# Fitting an antibody to a YdhG-like protein

A proline sits in a surface loop of the YdhG-like domain-containing protein from *Chitinophaga ginsengisegetis*, flanked by a histidine and a leucine and close to a charged helix. This patch was the target for an antibody Fv, varied by script a few substitutions at a time. Every structure and binding outcome here was computed, not measured.

The target, possibly one domain of the protein: MIRDIDIWFESQPEPAKGCLLALRTYLLQYNPHITEAWKYRMPFYCYNGKMCCYLWVQKENKHPYLGIVEGKNIRHPLLQQDKRARMKILPLDPSEDLPMEVINDILSKMVRWYEQSGK

The starting antibody: VH: QVQLVESGGGVVQPGRSLRLSCAASGFTFSDSYMHWVRQAPGKGLEWVAIISDDGFSKYYADSVKGRFTISRDNSKNTLHLQMNSLRAEDTAIYYCARLYFDSASGLYLQALDVWGQGTTVTVSS VL: QSVLTQPPSVSEAPRQRVTISCSGSSSNSAFRFVNWYQQFPGKAPKLLIYYNNKRASGVSDRFSGSKSGTSASLAISGLQSEDEAYYYCAALEAKRFRMVFGGGTKLTVL

Here is the predicted structure of the unmutated complex.
């Protein structure tokens, strides 16, 4: 049986699809406490059961982005908030290689925040 | 008010080491990403290194990677640059600078709003 | 290598307007927000403009910035002799997370 989350990734147009699939793979292997969930019809990633980040696509330019659920508590110069109250995003250019050092910097801050907060 | 003061510059022979320091005051040092930027005599600005606000992430220009180490001590409001295996082309004024954090928005500006006055490093035989 | 190109020098008469250009090799993914710095000889750089067109605190409204595509500009109106300095554009590059500076432009006020 094909899950809704798998259908969502497969339905994404290139070049965004490849970027999203690469991010999916990286997130699932990044930390053993991170699991994948289909929530609000979006791919979410949970640290010990608590939602921590998600993948989506910007409406205006169709660029993928990494969303940070606890954005208010996770600080990085490349995170953007726009009109969001808590969450922040890292927009990604799907025509270029992923900025893996930046992604790792953000994910490590995120994981440390969850570990220290006992969530 | 907000101030950055570099120290530790001097004249050294090629292959030697120096350690630069930058003392910060007048702001919450632990909120800022910190940078080293250098300027060779008669030349433009060259970025050297960035360190994250918590000190866990460090980024270097290719020209110094493997030889220089950026570090910070947030309890003492100090930034450091350990410079090993110095070369003549490392001769420059070294500035520390902060990446501005706007506490009201909770976002960084992607600009260096405060700079120190610099410390001079001369690598000469 | 530097990906921000500036003219090495510009000059203009007092009270006139001058523009200093800053061209990127790619603006779509590498450079989103250009900032500008003023540097007098023997002094540290000073932030003038951030986020392409926002003036830093205490900067005269004679200074303005703009960006269109792969090109950014610093404009200085009502030129004064004290505006004679070096001007650098810069951006925080997202892909490699590094600060990139233009080569700098010497402004001479005739």
């Amino acid at each position: 049986m094909i899950r809704d989350i798998d259908i969502w990734f497969e339905s994404q147009p290139e070049p965004a699809k490849g970027c999203l699939l690469a991010l999916r793979t990286y997130l699932l292997q990044y930390n053993p406490h991170i699991t994948e969930a289909w929530k609000y019809r979006m791919p979410f990633y949970c640290y010990n059961g608590k939602m921590c980040c998600y993948l989506w696509v910007q409406k205006e330019n169709k660029h993928p982005y990494l969303g940070i659920v606890e954005g208010k508590n996770i600080r990085h110069p490349l995170l953007q908030q726009d009109k969001r109250a808590r969450m922040k995003i890292l927009p990604l250019d799907p025509s270029e290689d992923l900025p893996m050092e930046v992604i790792n910097d953000i994910l490590s801050k995120m994981v440390r925040w969850y570990e220290q907060s006992g969530k | 008010q907000v101030q950055l003061v570099e120290s530790g510059g001097g004249v050294v022979q090629p292959g030697r080491s120096l350690r630069l320091s930058c003392a910060a005051s007048g702001f919450t040092f632990s909120d800022s990403y910190m940078h080293w930027v250098r300027q060779a005599p008669g030349k433009g600005l060259e970025w050297v290194a960035i360190i994250s606000d918590d000190g866990f992430s460090k980024y270097y220009a290719d020209s110094v990677k493997g030889r220089f180490t950026i570090s910070r001590d947030n309890s003492k409001n100090t930034l450091h640059l350990q410079m090993n295996s110095l070369r003549a082309e490392d001769t420059a004024i070294y500035y520390c600078a902060r990446l501005y954090f706007d506490s009201a928005s909770g976002l960084y500006l992607q600009a260096l709003d405060v700079w120190g006055q610099g410390t001079t490093v001369t690598v000469s035989s | 290598q530097s990906v921000l190109t500036q003219p090495p020098s510009v000059s203009e008469a007092p009270r006139q307007r001058v523009t200093i250009s800053c061209s990127g090799s790619s603006s779509n993914s590498a450079f989103r927000f250009v900032n500008w710095y003023q540097q007098f000889p023997g002094k540290a750089p000073k932030l003038l403009i951030y986020y392409n067109n926002k003036r830093a605190s205490g900067v005269s409204d004679r200074f303005s910035g703009s960006k269109s595509g792969t090109s950014a500009s610093l404009a200085i109106s009502g030129l004064q002799s004290e505006d004679e300095a070096y001007y650098y554009c810069a951006a925080l590059e997202a892909k490699r997370f590094r600060m990139v500076f233009g080569g700098g432009t010497k402004l001479t006020v005739l």

Antibody residues are labelled heavy or light, and all others belong to the target. Numbering runs sequentially along each chain. Each candidate was built from the incumbent, the best design so far, and compared with it.

## Candidate 1

With heavy Y33W, D53G and Y108D, predicted affinity rose. In CDR-H1, tryptophan kept the tyrosine's contact with Pro77 and traded a hydrogen bond to Lys109 for packing against His76 and Lys109. In CDR-H3, heavy Asp108 formed a salt bridge with Arg75, while heavy Gly53 gave up one with Lys109. The broader ring and new charge pair plausibly outweighed that loss, though neither was tested alone. All three substitutions were kept.

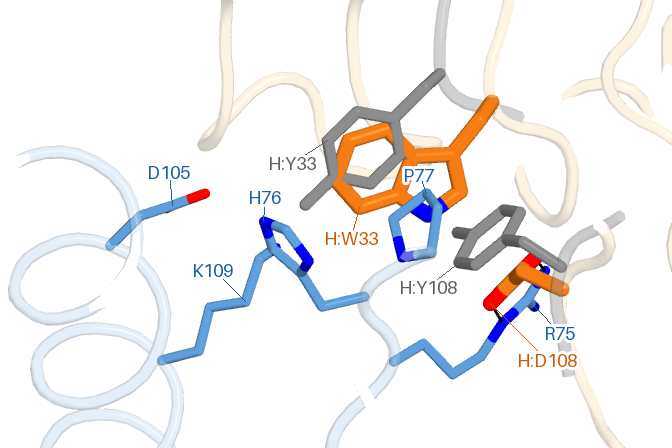
Heavy Y33W and Y108D, with old side chains in gray, new ones in orange, and target residues including Arg75, Pro77 and Lys109 in blue. Each close-up shows one of several predicted models, with close polar atoms joined by dashes; the text follows the consensus of the predictions, so the two can differ.

## Candidate 2

Heavy L99A with light S27N and R32K was predicted to be very harmful. Alanine lost the leucine's contact with Pro77, and heavy Gln110 lost its hydrogen bond to that proline's backbone, suggesting a looser hold on the loop. Light Lys32 reproduced neither the arginine's hydrogen bond to Gln80 nor its salt bridge with Asp82. Light position 27 made no lasting contact either way. The incumbent stayed.

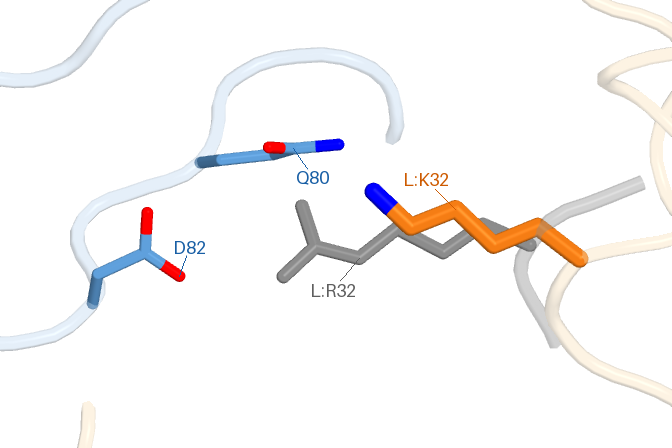
Light R32K beside the target's Gln80 and Asp82.

## Candidate 3

Heavy F56S and L107M improved predicted binding. In CDR-H2, a phenylalanine resting on Arg112 became a serine hydrogen-bonded to Lys109. Heavy Met107 lay against Gln80, Gln81 and Lys88, where leucine had covered only Gln81, perhaps because an unbranched, flexible chain follows this surface more easily. Although light Arg32 lost its bonds to Gln80 and Asp82, this candidate became the incumbent.

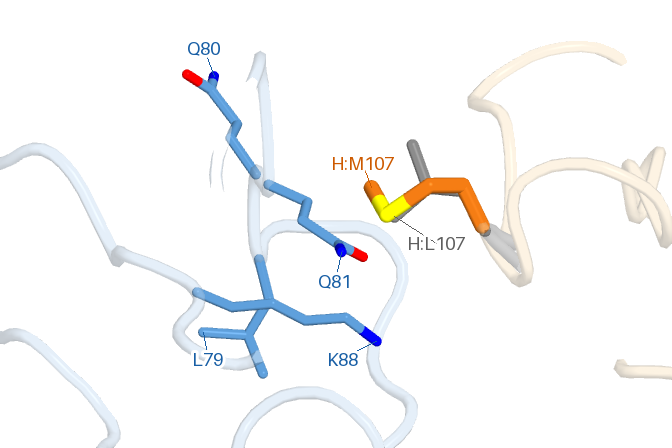
Heavy L107M with the target's Gln80, Gln81 and Lys88.

## Candidate 4

Predicted affinity fell sharply with heavy K58E plus light L92V and F97W. In CDR-L3, the shorter valine only grazed Leu78. Tryptophan still met Pro77 and Leu78 but lost the phenylalanine's contacts with His76 and Val102, so this patch seemed to need a particular shape as well as hydrophobicity. Heavy position 58 remained at the fringe, near Glu101. Nothing was kept.

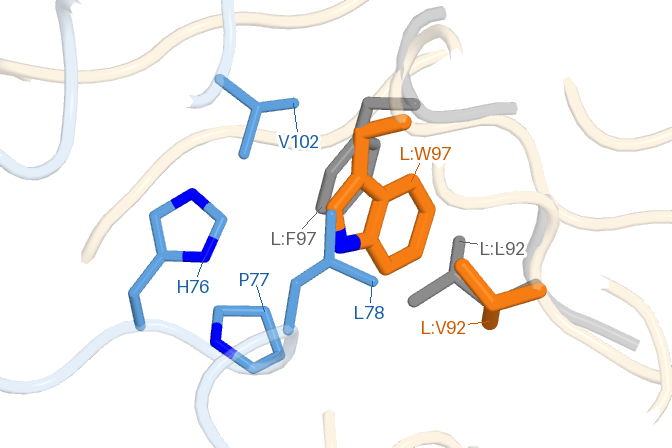
Light F97W and L92V around the target's His76, Pro77, Leu78 and Val102.

## Candidate 5

Heavy W33E and S105L with light F33R were expected to hurt badly. The antibody could no longer be placed with confidence, so its new contacts were unknown. Previously, heavy Trp33 had covered His76 and Pro77, light Phe33 had rested on Gln80, and heavy Ser105 had brushed Gln81. Replacing packed rings with charges was a likely cause, and the incumbent stood.

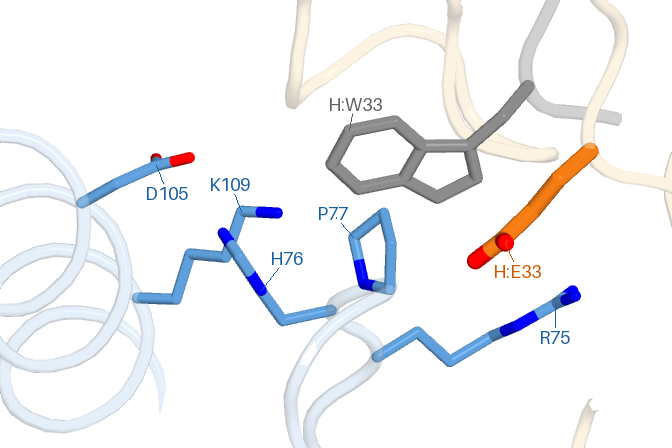
Heavy W33E with target residues including His76, Pro77 and Lys109.

## Candidate 6

Light S29I, R32N and A56P increased predicted affinity. The new side chains explained little: light Ile29 and Pro56 made no stable contact, and light Asn32, like the arginine before it, only skimmed the target. Nearby, however, light Phe31 gained packing against His63 and Pro91, hinting that CDR-L1 had settled differently. Heavy Tyr59 took over the Val102 contact from light Phe97, while light Ala94 left Leu78 and light Lys95 lost its salt bridge with Glu96. All three substitutions were carried forward.

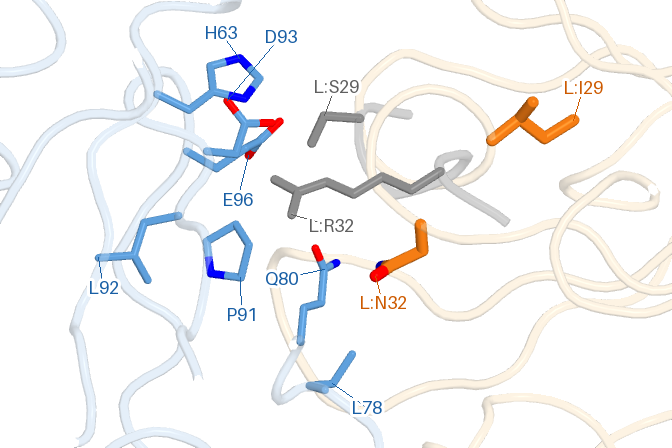
Light R32N and S29I with target residues including His63, Gln80, Pro91 and Asp93.

## Candidate 7

Combining heavy L99I with light A94G and F97V greatly reduced predicted binding. Heavy Ile99 still met Pro77, and light position 94 remained marginal. Light Val97 reached only Leu78, whereas phenylalanine had also spanned His76 and Pro77. The missing ring was the likeliest explanation, though glycine may also have loosened the loop. The candidate was dropped.

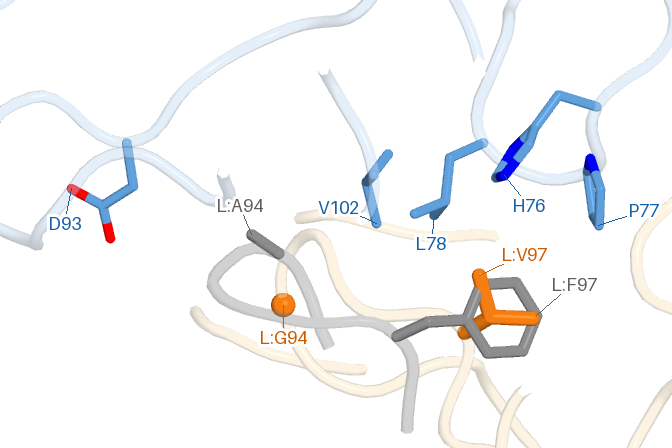
Light F97V and A94G near the target's His76, Pro77 and Leu78.

## Candidate 8

For heavy D54R with light L92F and K95R, predicted affinity decreased steeply. The antibody shifted on the target, and light Phe92 lost the leucine's contact with Leu78, possibly because the ring was too bulky. Heavy Arg54 made no lasting contact, and its charge was probably unwelcome near Lys109 and Arg112. Light Arg95 settled against Asp97, but the incumbent remained.

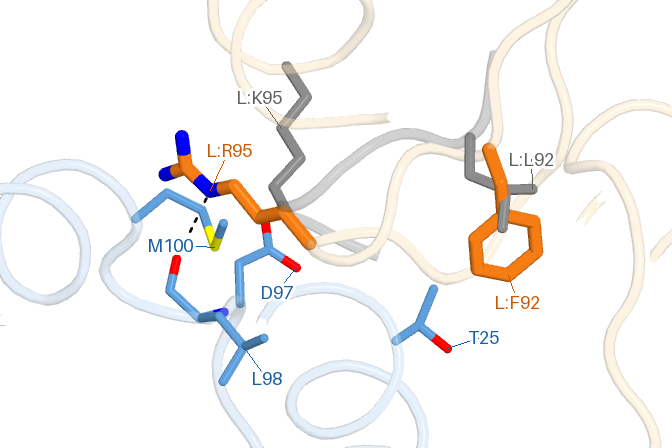
Light K95R and L92F with the target's Asp97, Leu98 and Met100, the old binder superimposed on the new pose.

## Candidate 9

Heavy S52F and light K95V were predicted to be harmful. Both positions had been peripheral and now packed against the target, heavy Phe52 on Arg75 and Lys109, and light Val95 on Glu96. These added contacts did not explain the decline, and neither substitution was kept.

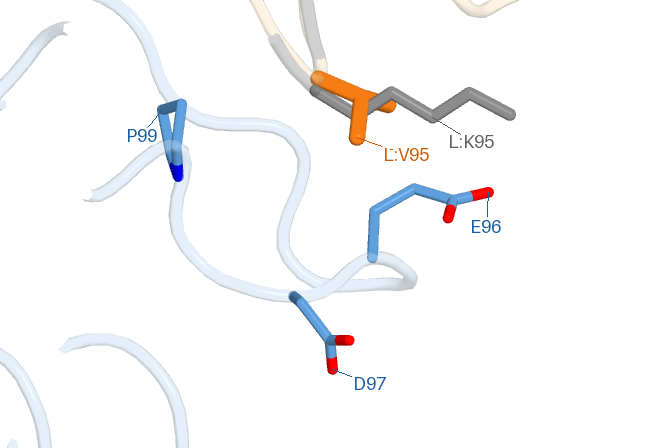
Light K95V beside the target's Glu96, Asp97 and Pro99.

## Candidate 10

With heavy S52E and light K95R, predicted affinity fell. Yet each turned a glancing contact into a salt bridge, heavy Glu52 with Lys109 and light Arg95 with Glu96. One possibility is that pairing these charges did not repay the cost of stripping away their water. The incumbent held.

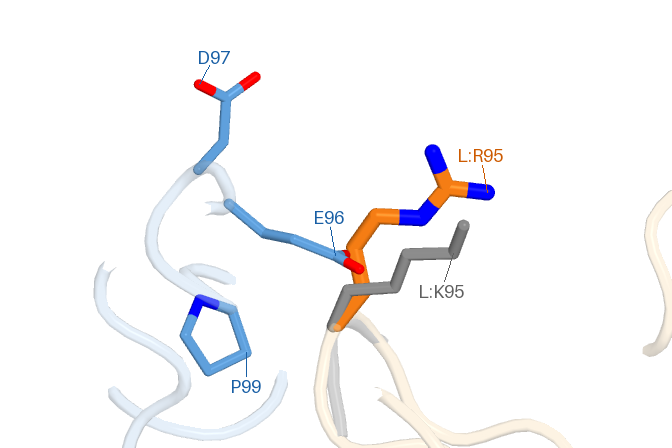
Light K95R beside the target's Glu96, Asp97 and Pro99.

## Candidate 11

Heavy D54N and light N32S reduced predicted binding. Only faint contacts disappeared: those of heavy Asp54 with Lys109 and Arg112, and of light Asn32 with Leu78 and Gln80. Since charges attract at a distance, the aspartate may have contributed without a firm contact, which would also fit candidate 8. The pair was discarded.

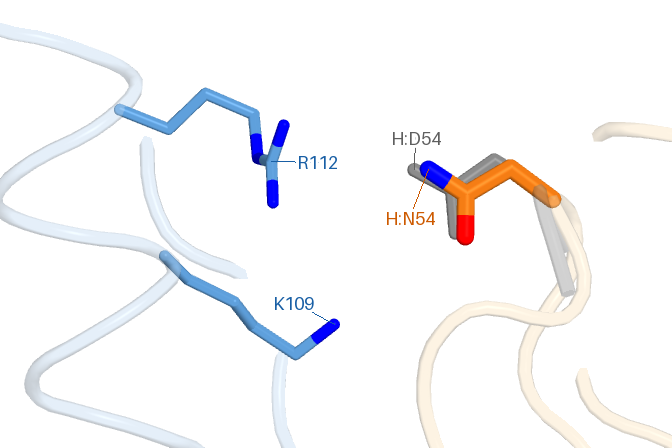
Heavy D54N near the target's Lys109 and Arg112.

## Candidate 12

Heavy S52G and S105A with light F31D were predicted to be severely harmful. No reliable binding arrangement emerged. Both serines had been at the margins, whereas light Phe31 had lain across His63, Pro91, Leu92 and Asp93. An aspartate would remove that packing and might repel Asp93. The incumbent was retained.

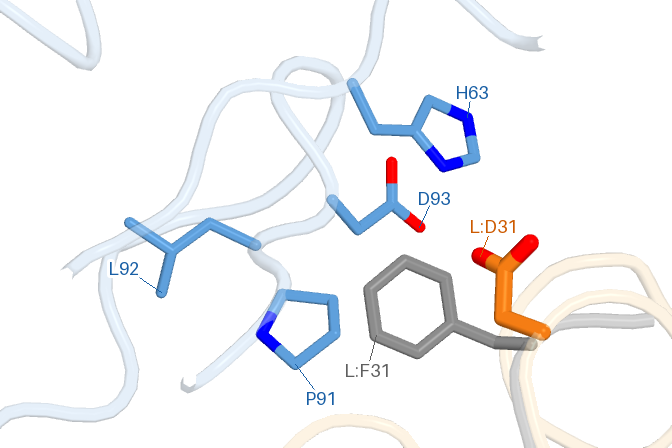
Light F31D, overlaid on the earlier pose, with the target's His63, Pro91, Leu92 and Asp93.

## Candidate 13

Predicted binding was greatly reduced by heavy S57Y and D108F with light F31Y. The complex was again too uncertain to interpret. Heavy Ser57 had hydrogen-bonded to Asp105 and Lys109, and heavy Asp108 had paired with Arg75, roles that large rings would probably fill poorly. The effect of the added hydroxyl on light Tyr31 could not be separated out. None was adopted.

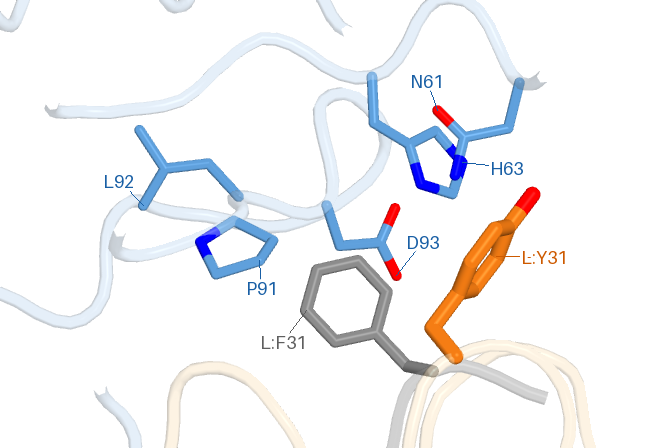
Light F31Y, overlaid on the earlier pose, near the target's Asn61, His63, Pro91 and Asp93.

## Candidate 14

Heavy Y59Q and light F33A were expected to hurt greatly. Heavy Tyr59 had linked the target's loop and helix, hydrogen-bonding to His76 and Asp105 while lying against Glu101, Val102 and Asp105. Glutamine managed only a hydrogen bond to Glu101, and light Ala33 no longer reached Gln80. Either lost ring could have mattered, and the incumbent kept both.

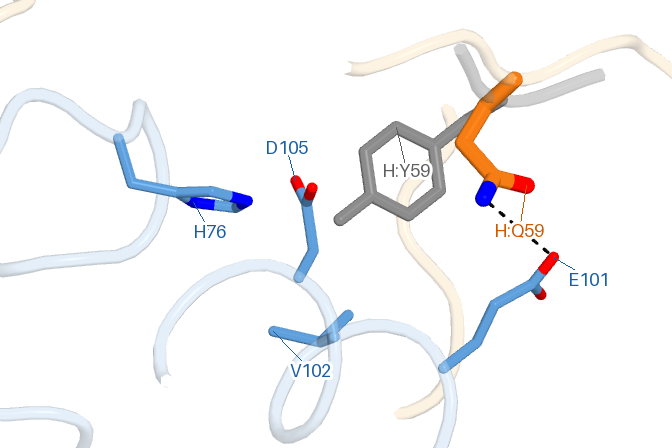
Heavy Y59Q with the target's His76, Glu101, Val102 and Asp105.

## Candidate 15

With heavy D31Y and I50R plus light F31V, predicted affinity fell steeply. The antibody's position became uncertain. Heavy Asp31 had made a backbone hydrogen bond with Arg75, and heavy Ile50 had just reached Pro77. A long, charged arginine may have crowded the proline, while valine offered less surface than light Phe31. The candidate was set aside.

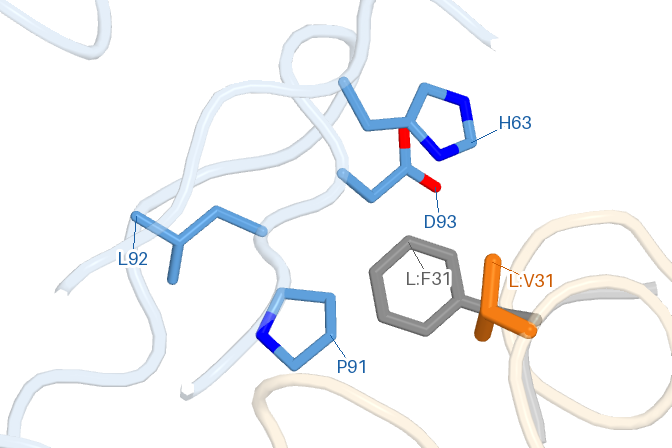
Light F31V, overlaid on the earlier pose, with the target's His63, Pro91, Leu92 and Asp93.

## Candidate 16

Heavy Q110L and light F33Q decreased predicted affinity. Leucine could rest against Pro77 but could not replace the glutamine's hydrogen bond to its backbone. Light Gln33 lost the ring's contact with Gln80, as alanine had. Each swap seemed to put unsuitable chemistry at its position, and the incumbent stayed.

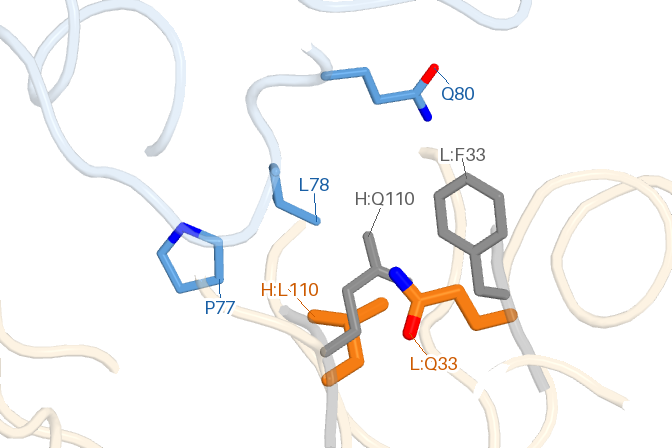
Heavy Q110L and light F33Q near the target's Pro77, Leu78 and Gln80.

## Candidate 17

Heavy D31K and D108A with light F31V were predicted to be harmful. Both heavy positions lost their bonds to Arg75, and light Val31 exchanged broad packing for a backbone hydrogen bond with Gln80. The decline was milder than in candidate 15, suggesting that light F31V alone had not caused that collapse. These substitutions were not kept.

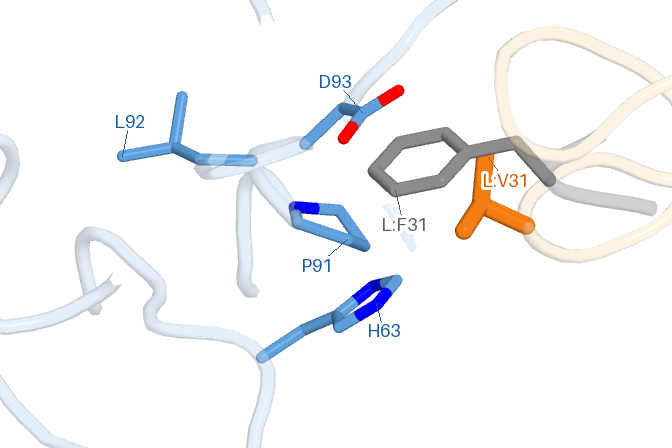
Light F31V with the target's His63, Pro91, Leu92 and Asp93.

## The final design

Candidate 6, which included the substitutions from candidates 1 and 3, was the best overall. Its interface was modelled with confidence, and its predicted binding was greatly improved over the start.

Its sequence: VH: QVQLVESGGGVVQPGRSLRLSCAASGFTFSDSWMHWVRQAPGKGLEWVAIISGDGSSKYYADSVKGRFTISRDNSKNTLHLQMNSLRAEDTAIYYCARLYFDSASGMDLQALDVWGQGTTVTVSS VL: QSVLTQPPSVSEAPRQRVTISCSGSSSNIAFNFVNWYQQFPGKAPKLLIYYNNKRPSGVSDRFSGSKSGTSASLAISGLQSEDEAYYYCAALEAKRFRMVFGGGTKLTVL

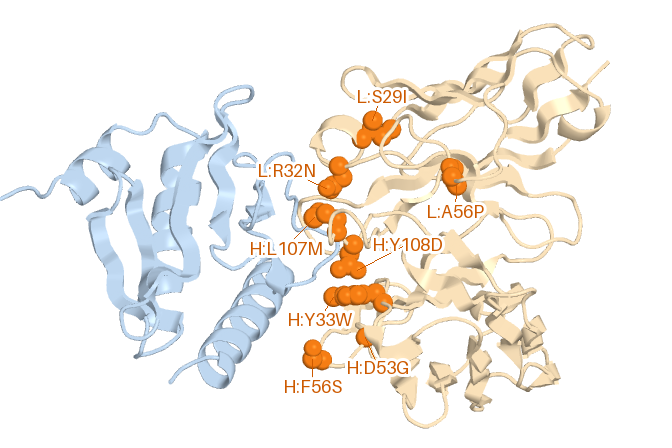
The final complex, with the target in pale blue, the antibody in pale orange, and side chains that differ from the start as orange spheres.

## What this target wants

Because substitutions always came in groups, preferences at single positions are inferences. The predictions favored close-fitting hydrophobic side chains around His76, Pro77 and Leu78: heavy Trp33 and Leu99, and light Leu92 and Phe97. Heavy Gln110 added a hydrogen bond to the proline's backbone. Further out, they favored rings at heavy Tyr59, light Phe31 and light Phe33, and flexible heavy Met107 along Gln80, Gln81 and Lys88.

At the charged rim, the predictions favored acidic heavy Asp108 facing Arg75 and heavy Asp54 near Lys109 and Arg112. Small hydroxyl side chains, heavy Ser56 and Ser57, supplied hydrogen bonds to the helix.

They disfavored shrinking or charging the packed rings, resizing the side chains against Leu78, and removing the acids that faced basic residues. Extra contacts were not enough by themselves, since even candidates with new packing or new salt bridges lost predicted affinity.